Client: A lone tryptophan sits among arginines at this site, which lies mostly on the strands of a DUF3293 domain-containing protein from Pseudoxanthomonas. What does a nanobody need to fit there?

The target sequence: MAQNSIPSGAPSTQALLEAYLAAVYRVELDDGTTLPLHVGQPAPAALERAMPATAWTLVTAWNPQSVPRSGAANDAADAMLRAELDALGLAKLRAGGGSDDGDWEERGWLVAGLDAAAADALARRYGQAGILHWAQGQPVRLRMYRPRPGGDATPHVDWPLL

The starting nanobody: EVQLVESGGGVVQPGRSLRLSCAASGFELSDFRMHWVRQAPGKGLEWIGNIGYRGATNYNPSLKSLVTISRDDSTNTLYLQMNSLRAEDTAIYYCAREDQLSWEPDDLDALGYWGKGTLVTVSS

Consultant: Every structure here is computed, and every effect on binding is a judgment drawn from a model's rating of the predicted interface, with nothing measured. Numbering runs sequentially along each chain, not by an antibody scheme. Each variant is made from the running best, initially the starting nanobody, and compared with it.

Client: In CDR2, the binder's Arg54 forms a salt bridge with target Asp30 and a hydrogen bond to the backbone of Lys92. What about serine in place of Arg54?

Consultant: That mutation is predicted to be harmful. Serine still touches target Asp30 and hydrogen-bonds to its backbone, but the salt bridge and the Lys92 link disappear, as does a backbone bond from binder Asp99 to target Arg107. Arginine's charge and reach probably both matter.

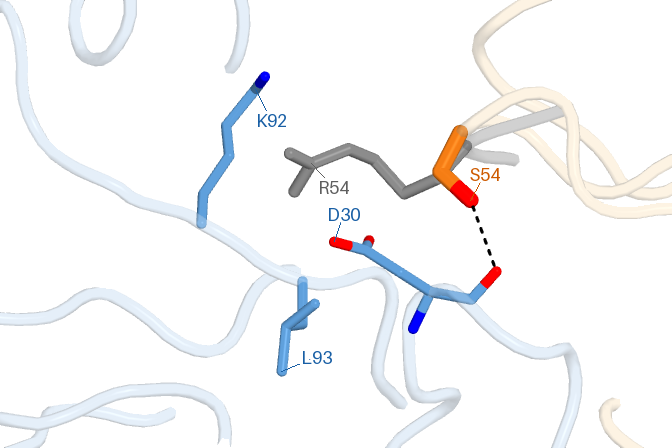
Serine (orange) in place of binder Arg54 (gray), with target Asp30, Lys92 and Leu93 in blue. Here and below, any dashes link polar atoms that lie close in one sampled model; a bond that most other predictions lack is treated as absent in the text.

Client: Leu101 in CDR3 rests against target Arg26, Val27, Glu28, Arg94 and Ala95, with a backbone hydrogen bond to Arg26. How does tryptophan in place of Leu101 fare?

Consultant: It is predicted to be very harmful. No reliable pose emerges, so there are no new contacts to describe. The likely trouble is that a rigid double ring cannot fit where leucine nestles against the strands.

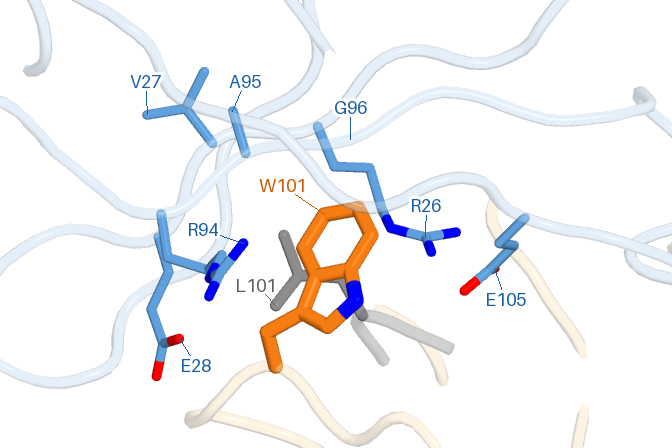
Tryptophan in place of binder Leu101, near target Arg26, Val27, Glu28, Arg94 and Ala95.

Client: Back at the binder's salt bridge to target Asp30, what happens with aspartate in place of Arg54?

Consultant: This is predicted to be severely harmful, and the complex cannot be placed with confidence. Serine only removes the positive charge, whereas aspartate presumably sets one acid against another, turning attraction into repulsion.

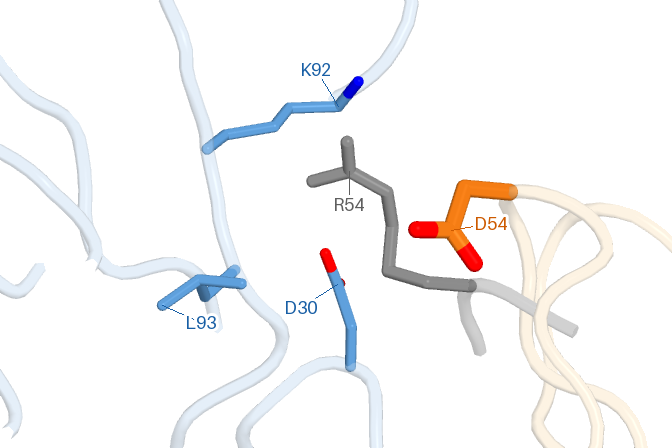
Aspartate in place of binder Arg54, beside target Asp30, Lys92 and Leu93.

Client: Tyr53 in CDR2 lies against target Leu93, Arg94 and Trp109 and has a backbone hydrogen bond to target Glu28. And glutamate in place of Tyr53?

Consultant: The change is predicted to be harmful. Glutamate gains salt bridges to target Arg94 and Arg107 but gives up Leu93 and Trp109. Binder Asp31 also loses its backbone bond to target Arg94, and binder Arg97 its salt bridge to target Asp75. The new charge pairs apparently cannot repay those losses.

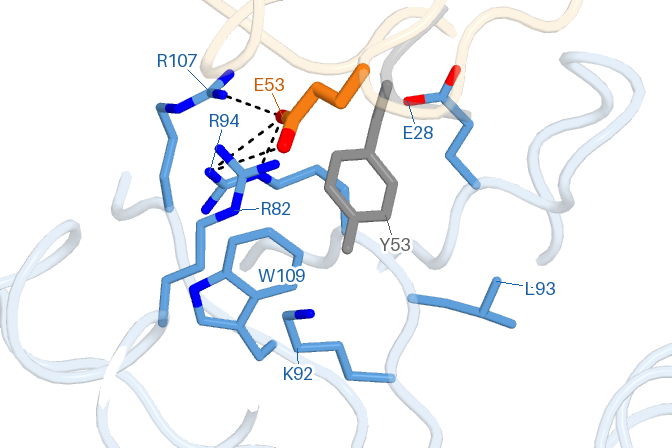
Glutamate in place of binder Tyr53, among target Leu93, Arg94, Arg107 and Trp109.

Client: Trp103 in CDR3 covers target Val24, Arg26, Thr34, Leu35 and Pro36. What does phenylalanine in place of Trp103 do?

Consultant: It is predicted to be helpful, and this variant becomes the running best. Phenylalanine touches the same residues, so the contacts alone do not explain the gain. Perhaps the smaller ring settles more easily on this partly hydrophobic patch.

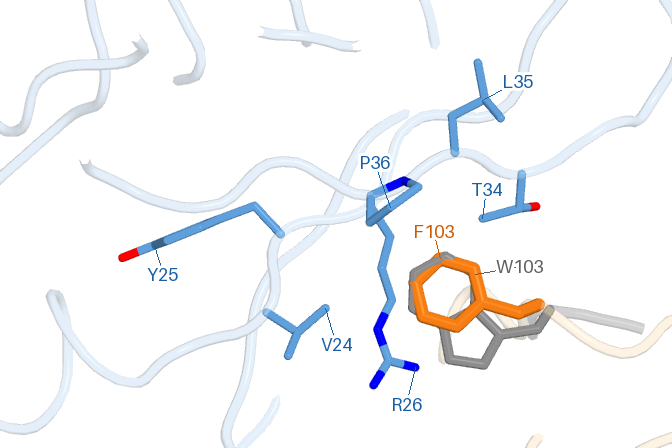
Phenylalanine in place of binder Trp103, with target Val24, Arg26, Thr34, Leu35 and Pro36.

Client: In that design, binder Gln100 touches and hydrogen-bonds to target Glu105. What about glycine in place of Gln100?

Consultant: Glycine is predicted to be harmless, but brings no gain and is not kept. It only grazes target Glu105 and Arg107, which suggests that the glutamine's hydrogen bond contributes little, as is common when water can substitute.

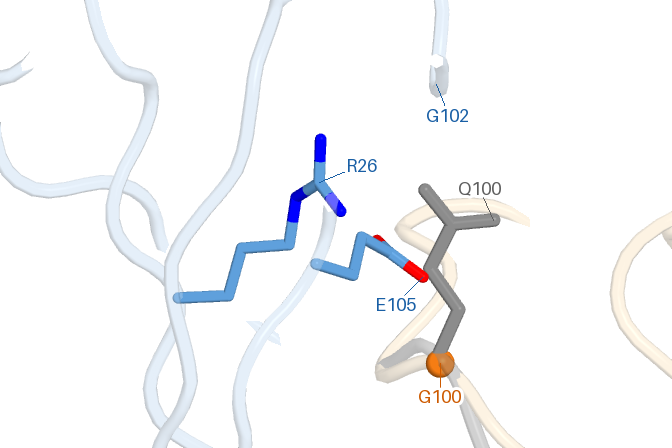
Glycine in place of binder Gln100, near target Arg26, Gly102 and Glu105.

Client: Binder Tyr53 now leans on target Arg94 and Trp109, still with its backbone bond to target Glu28. How about histidine in place of Tyr53?

Consultant: This one is predicted to be helpful, so His53 joins Phe103 in the running best. Histidine keeps the backbone bond and adds hydrogen bonds to target Glu28 and the backbone of Arg94. It sits against both residues and Leu93, though no longer Trp109. The smaller ring, the added bonds or both could account for the gain.

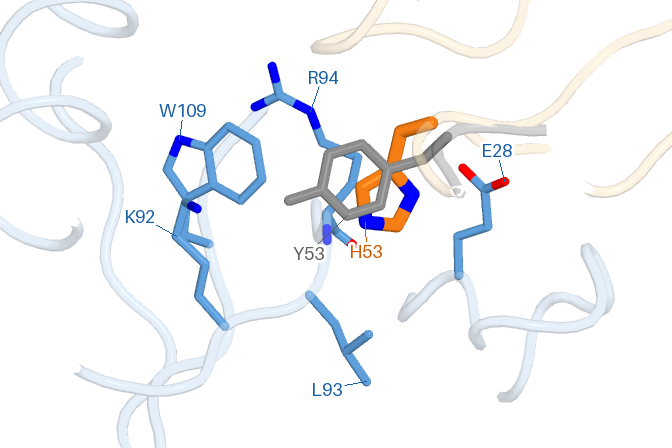
Histidine in place of binder Tyr53, among target Glu28, Leu93, Arg94 and Trp109.

Client: Asn58 in CDR2 makes no consistent contact with the target. What comes of glutamine in place of Asn58?

Consultant: The mutation is predicted to be harmless, and the running best stands. The longer amide just brushes target Gly32, probably too lightly to matter.

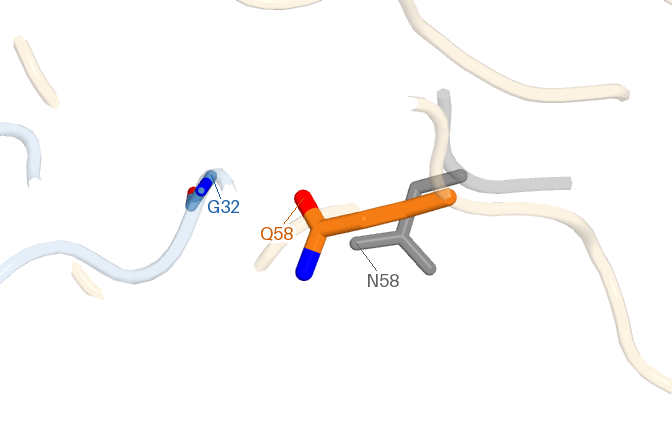
Glutamine in place of binder Asn58, near target Gly32.

Client: Binder His53 is tucked against target Glu28, Leu93 and Arg94. What about tryptophan in place of His53?

Consultant: Tryptophan is predicted to be harmful here. It reaches target Trp109 but lacks histidine's side-chain hydrogen bonds. Meanwhile binder Asp31 stops packing against target Arg82 and Trp109, and the bridge from binder Arg97 to target Asp75 breaks. The bulk seems to unsettle other parts of the interface.

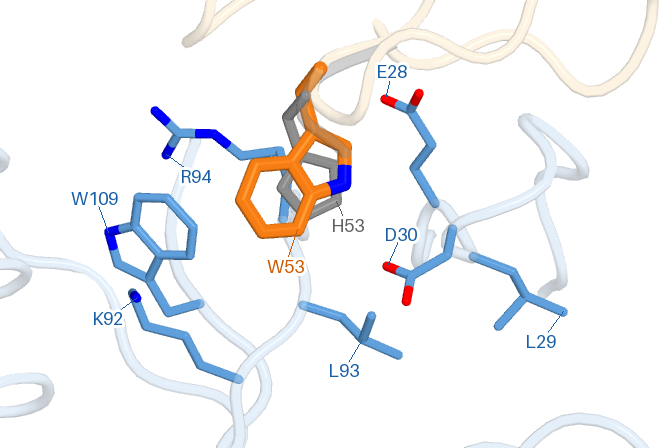
Tryptophan in place of binder His53, with target Glu28, Leu93, Arg94 and Trp109.

Client: The binder has its own Glu28, in CDR1, which scarcely reaches target Arg82. How does threonine in place of Glu28 do?

Consultant: It is predicted to be harmless and is not carried forward. Threonine hydrogen-bonds to target Arg82, while binder His53 trades its side-chain contacts with target Glu28 and Leu93 for contact with Trp109. Gains and losses may simply cancel.

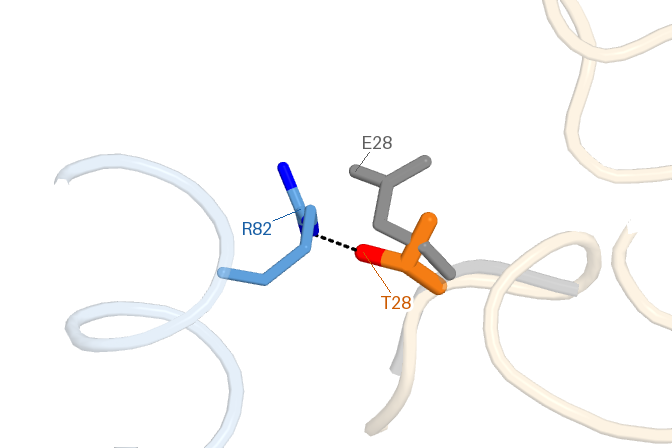
Threonine in place of binder Glu28, beside target Arg82.

Client: And at that same glancing contact with target Arg82, aspartate in place of the binder's Glu28?

Consultant: That too is predicted to be harmless, leaving the running best as it is. Aspartate forms a salt bridge with Arg82, but a charge pair at the rim may be worth little more than the hydration it replaces.

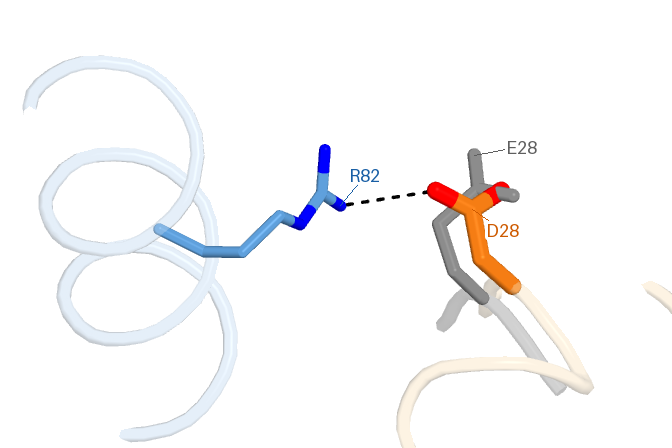
Aspartate in place of binder Glu28, beside target Arg82.

Client: Binder Leu101 still fits against target Arg26, Val27, Arg94 and Ala95. What about tyrosine in place of Leu101?

Consultant: Tyrosine is predicted to be very harmful. As with tryptophan, there is no trustworthy arrangement to read contacts from. Together these variants suggest a space that accepts a branched aliphatic chain but not a large aromatic ring.

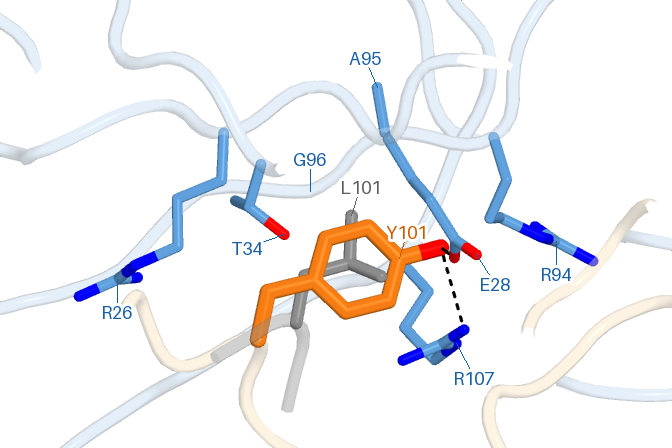
Tyrosine in place of binder Leu101, near target Arg26, Glu28, Arg94 and Ala95.

Client: Binder His53 hydrogen-bonds to target Glu28 and the Arg94 backbone, and touches Leu93. What happens with valine in place of His53?

Consultant: Valine is predicted to be helpful, giving a running best with Val53 and Phe103. It keeps the backbone bond to target Glu28 and packs against that residue, Arg94 and Trp109. Binder Asp31 loses its packing on target Arg82 but retains their salt bridge. Since valine's side chain cannot hydrogen-bond, histidine's bonds look dispensable. A preference for something compact and uncharged would fit every variant at this position.

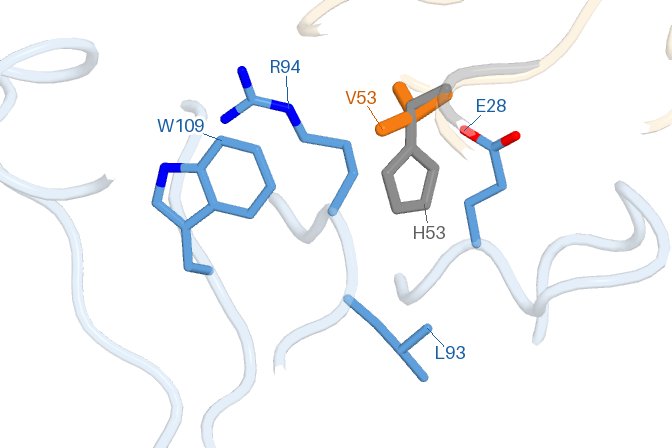
Valine in place of binder His53, among target Glu28, Leu93, Arg94 and Trp109.

Client: With Val53 present, binder Gln100 simply rests on target Glu105. How does glycine in place of Gln100 fare in this setting?

Consultant: Again it is predicted to be harmless, and glutamine stays. Glycine makes only faint contact with target Glu105 and Arg107, so this side chain appears optional in either background.

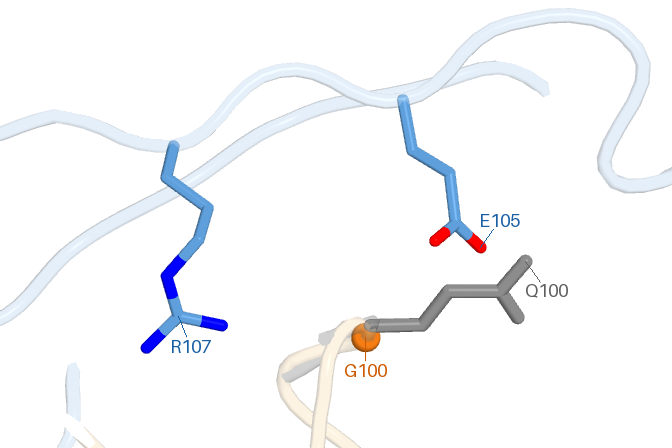
Glycine in place of binder Gln100, near target Glu105 and Arg107.

Client: Binder Asn58 still has no regular partner. What about glutamine in place of Asn58 now?

Consultant: The swap is predicted to be harmless here as well, and is not adopted. Glutamine skims target Gly32, so the extra length seems to reach nothing useful.

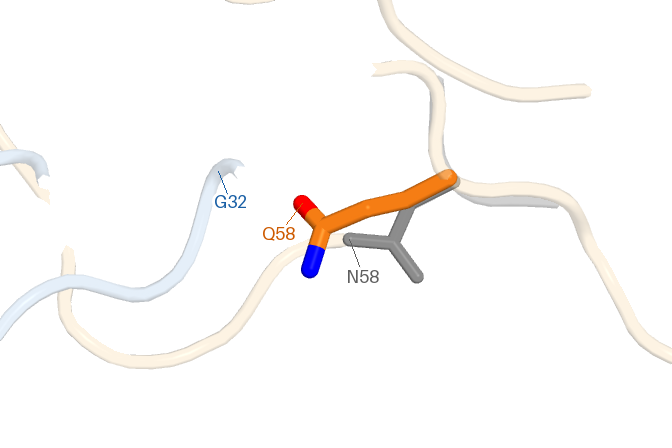
Glutamine in place of binder Asn58, with target Gly32.

Client: Asp109 in CDR3 also lacks a lasting target contact. What does serine in place of Asp109 do?

Consultant: Removing that charge is predicted to be harmless, and the running best is unchanged. Serine does not engage the target either, which probably explains the indifference. Binder Asp99 picks up a salt bridge to target Arg107, with no evident benefit.

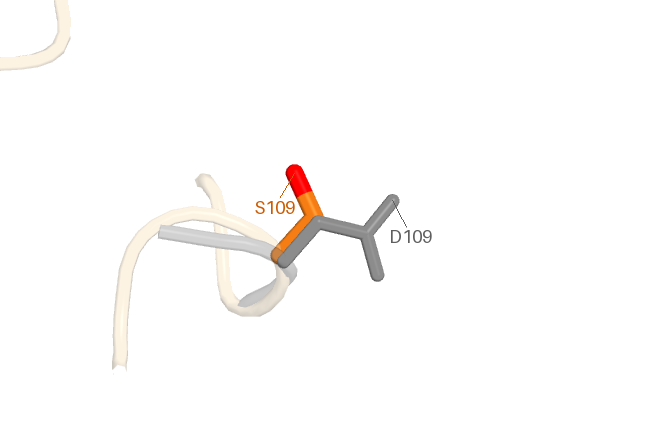
Serine in place of binder Asp109, with no target residue near enough to draw.

Client: The binder's Asp31, in CDR1, bridges to target Arg82, touches Trp109 and has a backbone bond to Arg94, while sitting near the like-charged Asp78. What about glutamate in place of Asp31?

Consultant: It is predicted to be harmful, so aspartate stays. Glutamate bridges to target Arg82 and Arg94 and remains near Asp78, but leaves Trp109, and its backbone bond moves to Arg107. Binder Glu98 and Asp99 lose their backbone bonds to target Arg107, and binder Arg97 loses target Asp75. The added length probably shifts the fit enough to disturb CDR3.

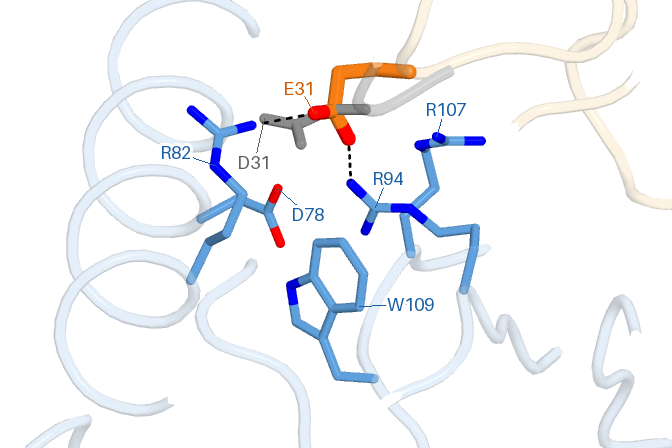
Glutamate in place of binder Asp31, among target Asp78, Arg82, Arg94, Arg107 and Trp109.

Client: Which design comes out best overall?

Consultant: The one with valine in place of Tyr53 and phenylalanine in place of Trp103. It is predicted to be far better than the start, and its interface is modelled with confidence.

Its sequence: EVQLVESGGGVVQPGRSLRLSCAASGFELSDFRMHWVRQAPGKGLEWIGNIGVRGATNYNPSLKSLVTISRDDSTNTLYLQMNSLRAEDTAIYYCAREDQLSFEPDDLDALGYWGKGTLVTVSS

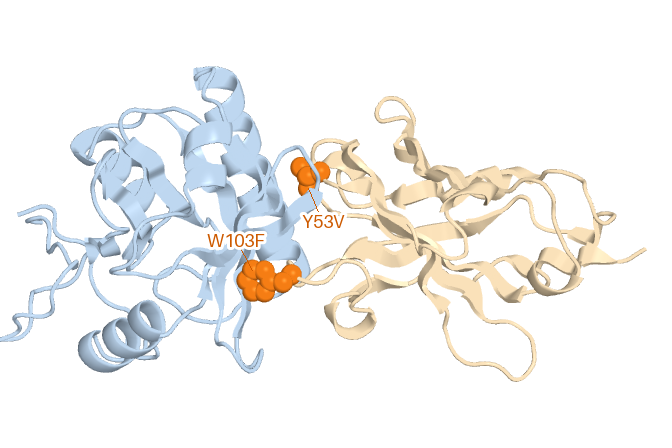
The whole final complex, with the target pale blue, the binder pale orange, and binder Val53 and Phe103 as orange spheres.

Client: So what does this target want from a binder?

Consultant: The predictions favor moderately sized hydrophobic side chains along the target's strands, flanked by matching charges. In CDR3, that means leucine at 101 against target Arg26, Val27, Arg94 and Ala95, and phenylalanine at 103 over the patch around Val24 and Pro36. In CDR2, they favor compact valine at 53 beside target Arg94 and Trp109, and arginine at 54 to pair with target Asp30. In CDR1, they favor the short acid at 31, facing target Arg82.

Binder Arg33 also bridges to target Glu28, and binder Arg97 to target Asp75, though no variant tests those binder residues directly. Binder positions 28, 58, 100 and 109 tolerate the mutations tried without gaining from them.

The predictions argue against large aromatics at binder position 101, tryptophan or glutamate at 53, removing or reversing the charge at 54, and lengthening the acid at 31. An added salt bridge is not enough by itself here: the favored side chains fit their space and leave the rest of the interface largely in place.